# Shaping a minibinder against the chaperone NapD

NapD is a small chaperone from Pseudomonadota bacteria that helps the periplasmic nitrate reductase mature. The site targeted here was a surface of beta strands and adjoining loops, with hydrophobic side chains bordered by histidines and charged residues.

Target sequence: MNIAGVLIHSLPGSTETVKHSLTTLPGVEVHAVSADGRMVVTVEGESADALADAFRGFNNMSGVLSAAMVYHHFDSDSGQET

Starting binder, 73 residues: MSSVEEAIEKFAEQDPKLGKLLRKLVKLLKKGKNAEEIITFLEALLEVTGGSPIVKEMVEIFKKIADFFEENQ

Backbone model:
């Protein structure tokens, strides 16, 4: 499993736009949004590169003031038995 | 261990979306992930929701599960 917990802070006037953009990204789920533009997000992906690309996208998204990775975990392809 | 899974399923009945999140985070604990970073994330979720009672319950359940894994390893 490759997953990260991310805290995003957007401009208050951009909150809806940022939320919509996040929901179009594969593996991204928005869990909470505050009126002042804070968002709690998880991102899941197939690789560490996919998570890095998503996180870079968050930081480059119009209306985003900051994105901080609070936790992350990725498996180095442990060769699943099933 | 059945009490852990029962607690998760009971919580998921109240809020299926947060229940999915709780299951994912507990899976990380089972993989040996340190609980502290995850608790920081959950406290941020609690703050952003304005102290939501359902989120507060999820945080408390997760902390009890994390303590259980520490005590029973």
């Amino acid at each position: 499993m490759n997953i990260a917990g991310v805290l995003i802070h957007s401009l208050p006037g951009s909150t809806e736009t940022v939320k919509h953009s996040l929901t179009t990204l594969p593996g991204v789920e928005v869990h909470a949004v505050s009126a002042d533009g804070r968002m709690v997000v998880t991102v899941e992906g197939e690789s560490a590169d996919a998570l890095a690309d998503a996180f870079r996208g968050f930081n480059n998204m119009s209306g985003v003031l900051s994105a901080a990775m609070v936790y992350h975990h990725f498996d180095s392809d442990s060769g699943q038995e099933t | 261990m059945s009490s852990v899974e029962e607690a998760i399923e009971k919580f998921a009945e109240q809020d299926p979306k947060l229940g999915k999140l709780l299951r994912k985070l507990v899976k990380l604990l089972k993989k040996g992930k340190n609980a502290e970073e995850i608790i920081t994330f959950l406290e941020a979720l609690l703050e952003v929701t304005g102290g939501s009672p359902i989120v507060k319950e999820m945080v408390e359940i997760f902390k009890k599960i994390a303590d259980f894994f520490e005590e029973n390893q």

The binder met this surface mainly with its second and third helices. Each round applied one or more swaps to the baseline, the best design so far. All structures and binding effects described here came from computer prediction rather than laboratory tests.

## Round 1: Lys33His + Phe41Tyr

With Lys33His + Phe41Tyr tried, binding held steady, per the model. Tyr41, in helix 3, kept phenylalanine's contacts, reached target Leu7 and hydrogen-bonded to the backbone of target Val41. In the preceding loop, His33 gave up lysine's hydrogen bond to the backbone of target His72. Gain and loss may have cancelled, and neither swap was kept.

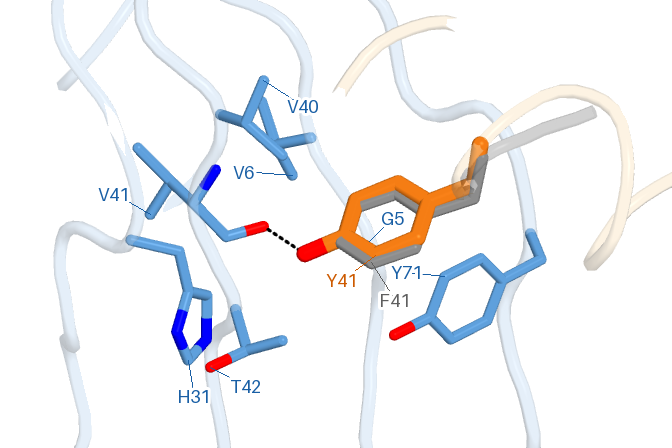
Phe41Tyr near target Gly5, Val40, Val41 and Thr42, with the old side chain gray, the new one orange and target residues blue. Dashes in these pictures mark polar contacts in a single prediction; the text follows the consensus of the predictions, so the two can differ.

## Round 2: Ser3Pro + Leu28Thr + Lys33Ala + Ala44His

With these swaps, the predicted association seemed to improve, and all were carried forward. In helix 2, Thr28 traded leucine's contacts with target Met1 and Ile3 for a hydrogen bond to target Tyr71. Ala33 lost lysine's backbone bond but rested against target His73. His44, larger than alanine, reached target Leu7 and Val70, while binder Phe41 let go of target Val70 and Tyr71. Pro3 lay away from the interface. No single swap could claim the credit.

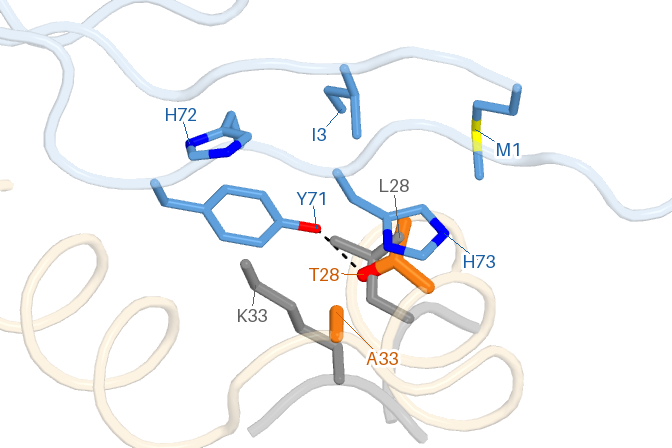
Leu28Thr and Lys33Ala beside target Met1, Ile3, Tyr71, His72 and His73.

## Round 3: Lys27Arg

For Lys27Arg, predicted binding was steady. Both long, positive side chains lay against target Met1 from helix 2, so arginine apparently added nothing. Lys27 stayed.

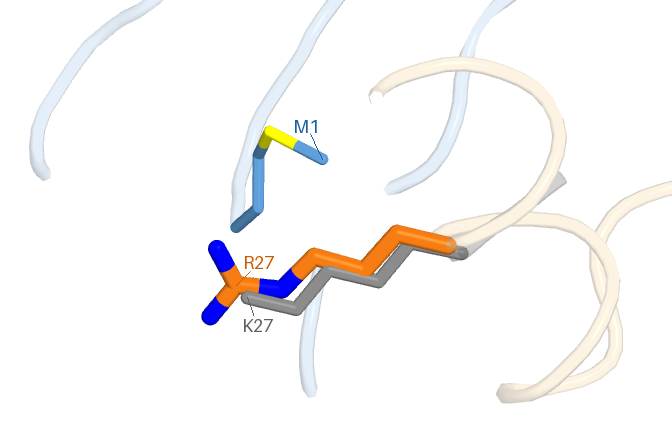
Lys27Arg next to target Met1.

## Round 4: Leu25Tyr + Thr28Val + Ile38Leu + Val48Glu

When this set was tried, binding dropped sharply, per the model, and the binder could not be placed reliably. Binder Leu25, Thr28 and Ile38 had all met target Tyr71, while Val48 had nestled among target Ala32, Val33, Ser34, Arg38 and Val40. Putting a charge in that snug spot was a plausible cause, though not an isolated one.

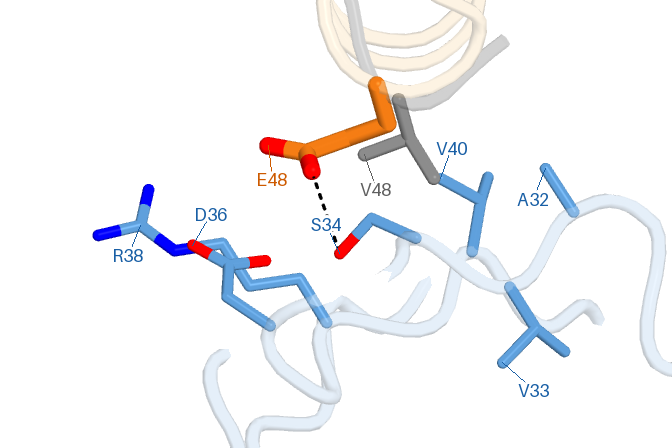
Val48Glu among target Ala32, Val33, Ser34, Arg38 and Val40.

## Round 5: Lys24Pro + Lys31Ile

With Lys24Pro + Lys31Ile, the modelled association seemed to deteriorate badly. Pro24 touched target Met1 and Ile3 but lost lysine's salt bridge to target Glu44, and proline also tends to disrupt helices. Ile31 leaned on target His73, which lysine had only grazed, evidently without making up the difference.

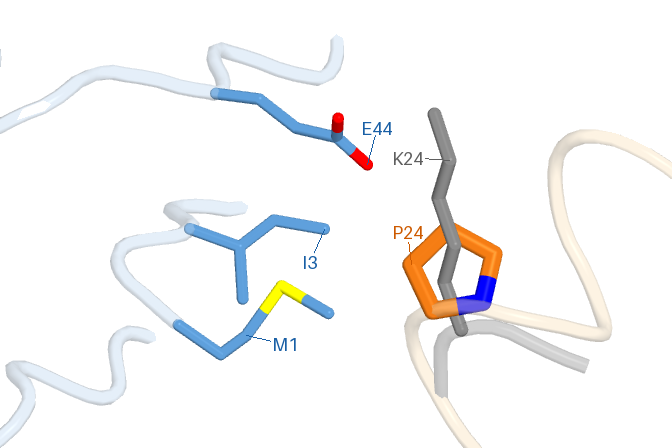
Lys24Pro near target Met1, Ile3 and Glu44.

## Round 6: Thr40Ile

For Thr40Ile, computed binding was about the same. Both beta-branched side chains touched target Val70 from helix 3, suggesting that threonine's hydroxyl mattered little. The baseline kept Thr40.

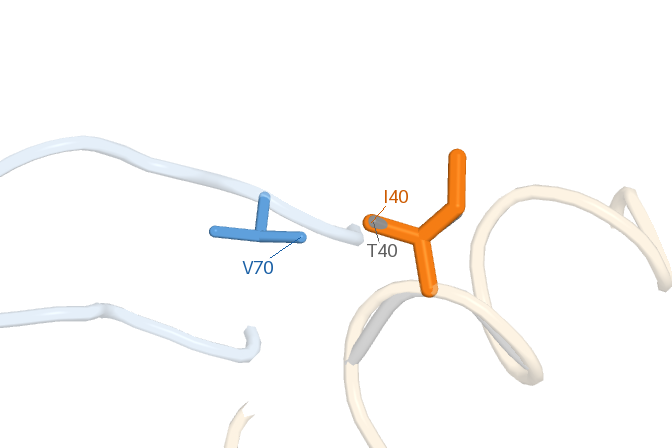
Thr40Ile beside target Val70.

## Round 7: Lys31Glu + Phe69Ile

With Lys31Glu + Phe69Ile tried, binding rose, per the model, and both joined the baseline. Where lysine had made only glancing contact, Glu31 hydrogen-bonded to target His73 and the backbone of target Met1. Binder Thr28 also gained contact with that methionine. The new bonds plausibly outweighed repulsion from nearby target Asp75, although Ile69, off the interface in helix 4, may have contributed.

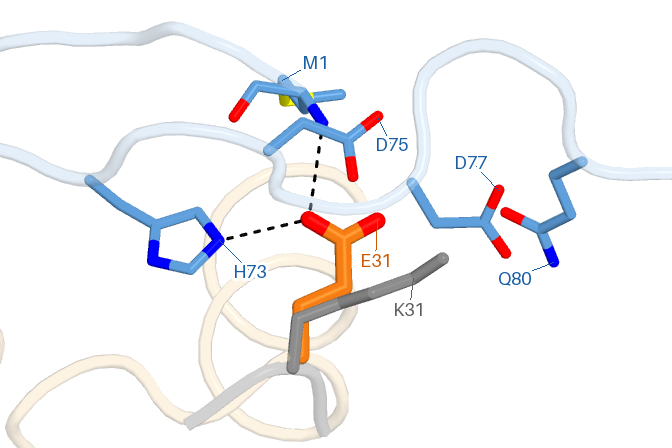
Lys31Glu with target Met1, His73 and Asp75.

## Round 8: Thr40Leu + Leu45Val

With Thr40Leu + Leu45Val, the predicted association seemed to weaken. Leu40 lost touch with target Val70, and the shorter Val45 kept target Val40 but no longer reached target His31. Binder His44 also slipped off target Leu7. New contacts from binder Phe41 and Thr49 apparently fell short of compensating, and the pair was dropped.

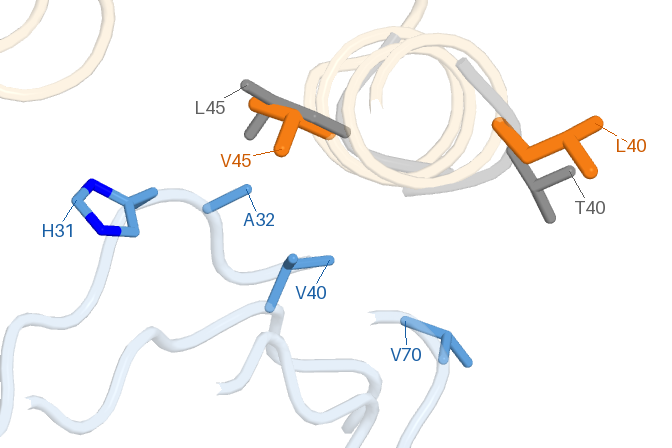
Leu45Val and Thr40Leu near target His31, Ala32, Val40 and Val70.

## Round 9: Glu31Leu + Ala33Leu + Leu45Asn + Glu47Met

For this combination, predicted binding was far lower, with no dependable placement. The swaps removed Glu31's hydrogen-bonding group, added bulk beside target His73, made the hydrophobic position 45 polar and took away Glu47's salt bridge partner for target Arg38. Any of these could have hurt.

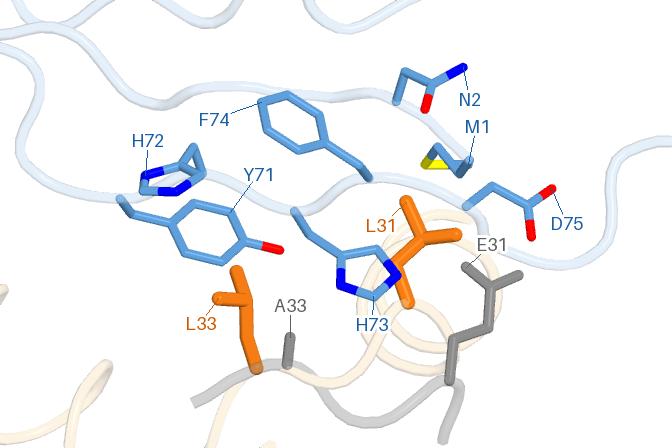
Glu31Leu and Ala33Leu near target Met1, His73 and Asp75, with the variant laid onto the earlier design's pose.

## Round 10: Glu37Lys

When Glu37Lys was tried, binding held steady, per the model. Glutamate had lain against target Tyr71, whereas lysine only brushed it and target Val70, and binder Ala33 picked up contact with the tyrosine. Charge seemed unimportant at this helix 3 position, and Glu37 stayed.

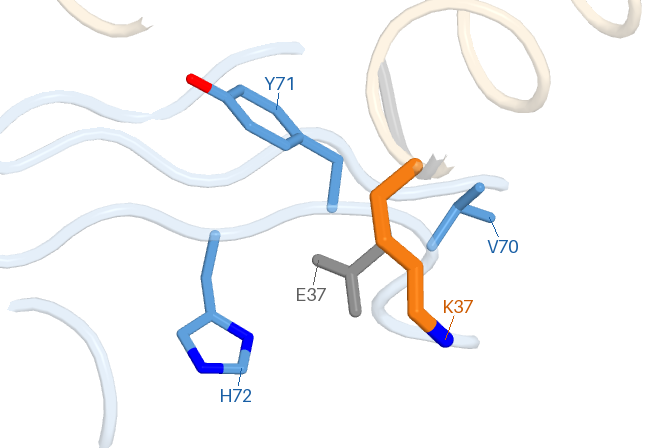
Glu37Lys beside target Val70, Tyr71 and His72.

## Round 11: Thr28Ala + Glu31Lys + Ala33Lys + Ile69Phe

With these swaps, the modelled association seemed to deteriorate steeply. Ala28 touched only target His73, losing the hydrogen bond to target Tyr71. Lys31 exchanged glutamate's hydrogen bonds for a salt bridge with target Asp75, while neither Lys33 nor Phe69 made lasting contact. Pairing opposite charges apparently could not replace what was lost.

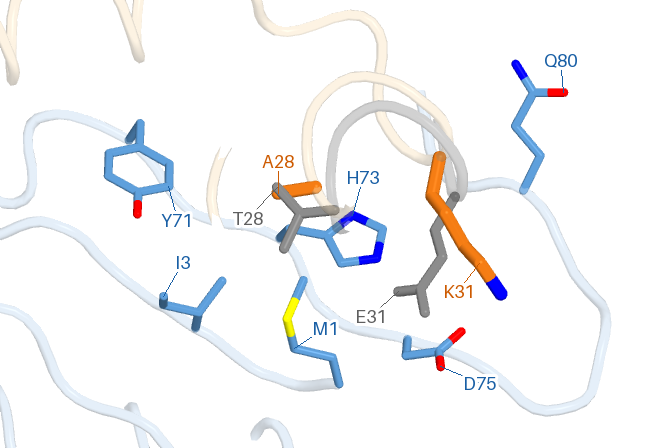
Glu31Lys and Thr28Ala near target Met1, Tyr71, His73 and Asp75.

## Round 12: Leu21Tyr + Lys24Glu + Lys27Tyr + Val48Ser

For this set, computed binding was much lower, and no trustworthy complex emerged. Tyrosines replaced the side chains touching target His31 and Met1, and Glu24 put a negative charge where lysine had paired with target Glu44. Ser48 offered less hydrophobic surface than valine. The likely costs could not be separated.

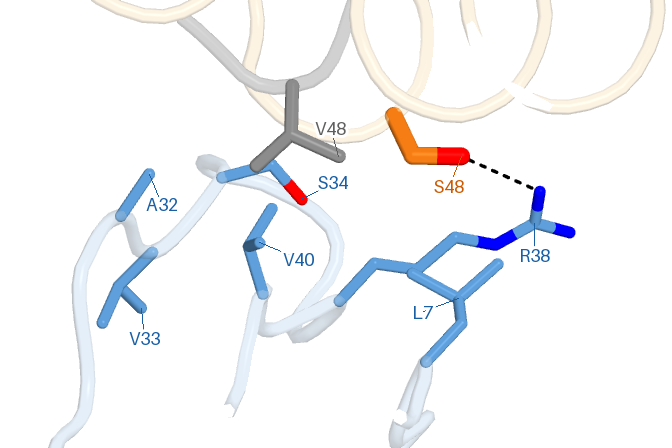
Val48Ser among target Ala32, Val33, Ser34, Arg38 and Val40.

## Round 13: Glu31Asp + Phe41Asp + Leu45Tyr + Glu47Lys

With this group tried, binding plunged, per the model, leaving the binder's position uncertain. Phe41 had covered target Gly5, Val40 and Thr42, an uncharged patch ill suited to aspartate. Asp31 shortened a hydrogen-bonding side chain, Tyr45 added bulk, and Lys47 risked repelling target Arg38.

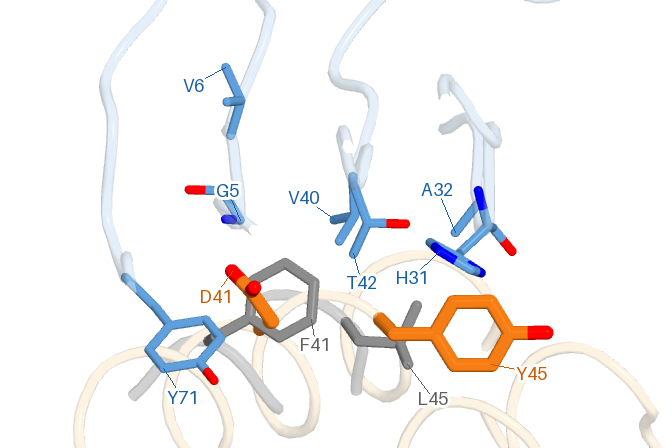
Phe41Asp and Leu45Tyr near target Gly5, His31, Val40 and Thr42, with the variant laid onto the earlier design's pose.

## Round 14: Ala33Phe + Leu45Gln

With Ala33Phe + Leu45Gln, the predicted association seemed to deteriorate severely, again without a reliable placement. Phenylalanine may have crowded target His73, and glutamine brought a polar amide to where leucine had lain against target His31 and Val40. Round 9 had likewise combined bulk at 33 with polarity at 45, so the two explanations remained entangled.

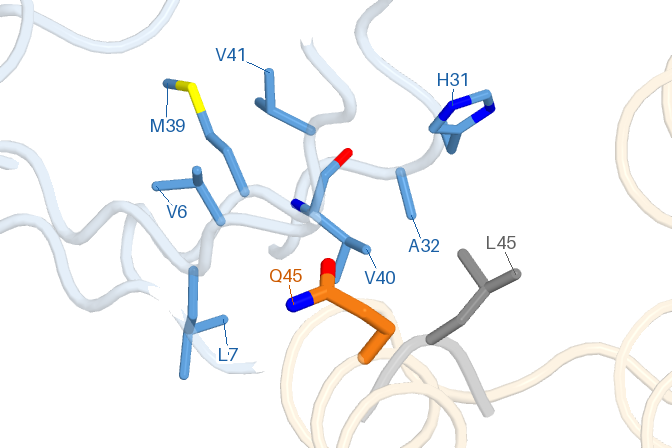
Leu45Gln near target His31, Ala32 and Val40, with the variant laid onto the earlier design's pose.

## Round 15: Ile38Trp + Val48His

For Ile38Trp + Val48His, predicted binding was far lower. Trp38 kept target Tyr71 and reached target Ile3, but His48 lost valine's contacts with target Ala32, Val33 and Ser34. Binder Leu25 lost its contact with target Tyr71, and Thr28 its hydrogen bond. Despite a new salt bridge from binder Lys20 to target Glu29, the larger rings appeared to unseat the helices.

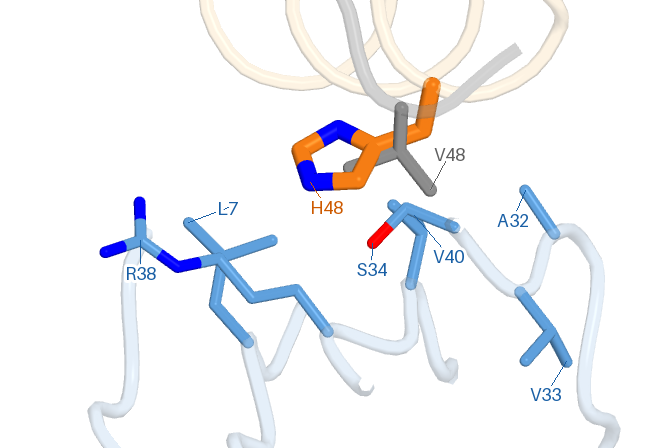
Val48His among target Ala32, Val33, Ser34, Arg38 and Val40.

## Round 16: Met1Ser

When Met1Ser was tried, binding rose, per the model, and the swap entered the baseline. The binder's first residue had no lasting contact with the target before or after, so the contacts did not explain this gain.

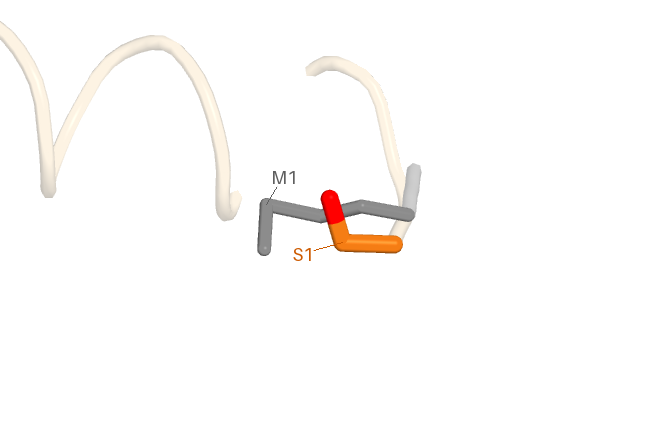
Met1Ser on the binder, with no target residue close enough to draw.

## Round 17: Phe41Lys

With Phe41Lys alone, the modelled association seemed to collapse, and the binder found no credible placement. Glycine has no side chain, so target Gly5 probably left room for a flat ring between target Val40 and Thr42. A flexible, charged lysine would suit that space poorly, in keeping with the earlier tyrosine and aspartate variants.

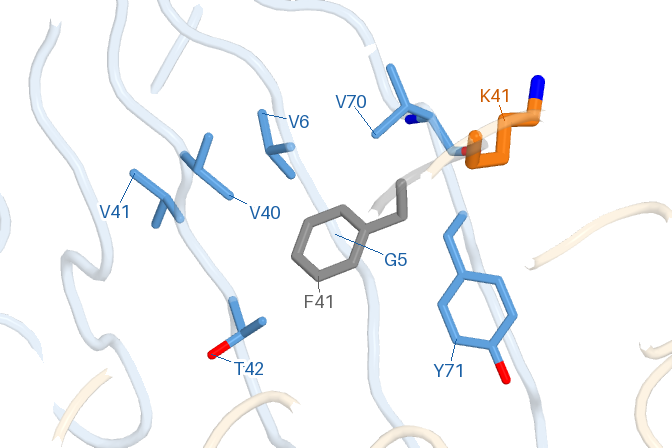
Phe41Lys over target Gly5, Val40 and Thr42.

## Round 18: Glu37Lys + Ile38Gln

For Glu37Lys + Ile38Gln, computed binding was steady. Lys37 again only skimmed target Val70 and Tyr71. Gln38 preserved isoleucine's contact with that tyrosine and added a hydrogen bond to it, suggesting room for a polar side chain here. Neither swap was kept.

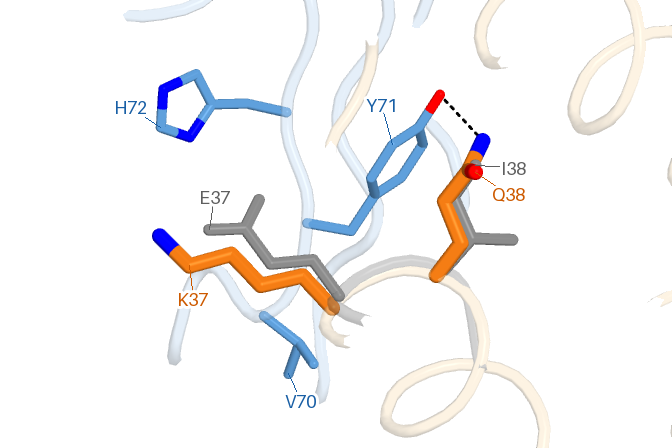
Glu37Lys and Ile38Gln beside target Val70, Tyr71 and His72.

## Round 19: Thr28Val + Ile38Val

With Thr28Val + Ile38Val tried, binding dropped steeply, per the model. Valine resembles threonine in shape and still touched target Met1 and His73, but lacked the hydroxyl that bonded to target Tyr71. Val38 kept its contact with the tyrosine, while binder Glu37 lost its own. The missing hydrogen bond was a likely cause, though the smaller side chain at 38 may have shared the blame.

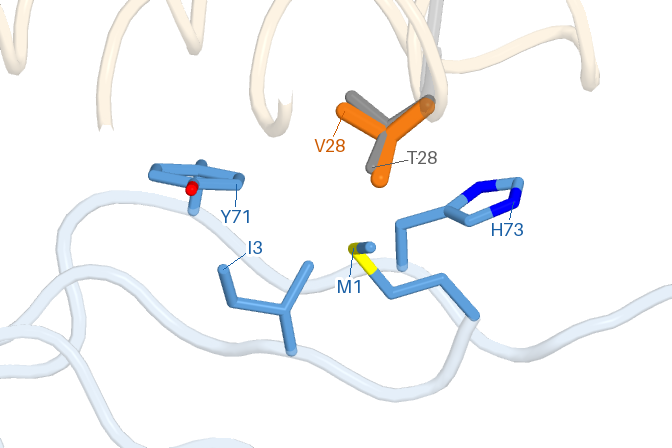
Thr28Val near target Met1, Ile3, Tyr71 and His73.

## The best design and what NapD wants

The best design was the baseline from round 16, carrying Met1Ser + Ser3Pro + Leu28Thr + Lys31Glu + Lys33Ala + Ala44His + Phe69Ile. It was predicted to bind far better than the start, with a confidently modelled interface.

Final sequence: SSPVEEAIEKFAEQDPKLGKLLRKLVKTLKEGANAEEIITFLEHLLEVTGGSPIVKEMVEIFKKIADFIEENQ

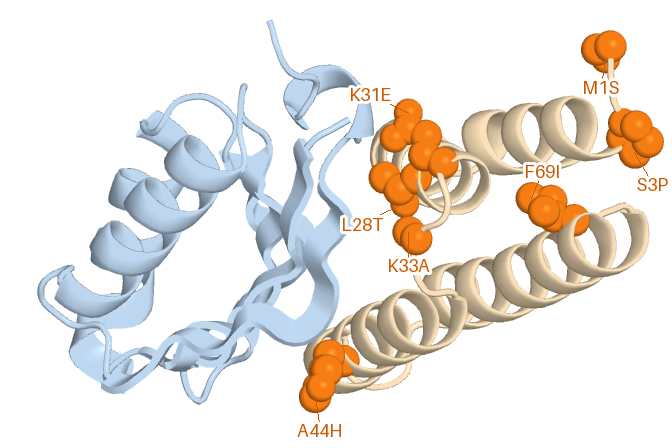
The whole final complex, with the target pale blue, the binder pale orange and side chains that differ from the start as orange spheres.

The predictions favored a hydrophobic face on helix 3: an aromatic ring at binder position 41 over target Gly5, leucine at 45 against target His31 and Val40, and a compact valine at 48 beside target Ala32 to Ser34. His44 extended that face to target Leu7 and Val70.

At the other end of the site, they favored hydrogen bonds from binder Thr28 to target Tyr71, and from binder Glu31 to target His73 and the Met1 backbone, with a small Ala33 alongside. The favored design also kept salt bridges from binder Lys24 to target Glu29 and Glu44, and from binder Glu47 to target Arg38. Binder positions 27, 37, 38 and 40 tolerated some substitutions.

The clearest thing to avoid was a charge at binder position 41. Evidence from combined swaps also argued against replacing Leu45 or Val48, removing Thr28's hydroxyl, adding a bulky hydrophobic residue at 33, or putting proline or a negative charge at 24.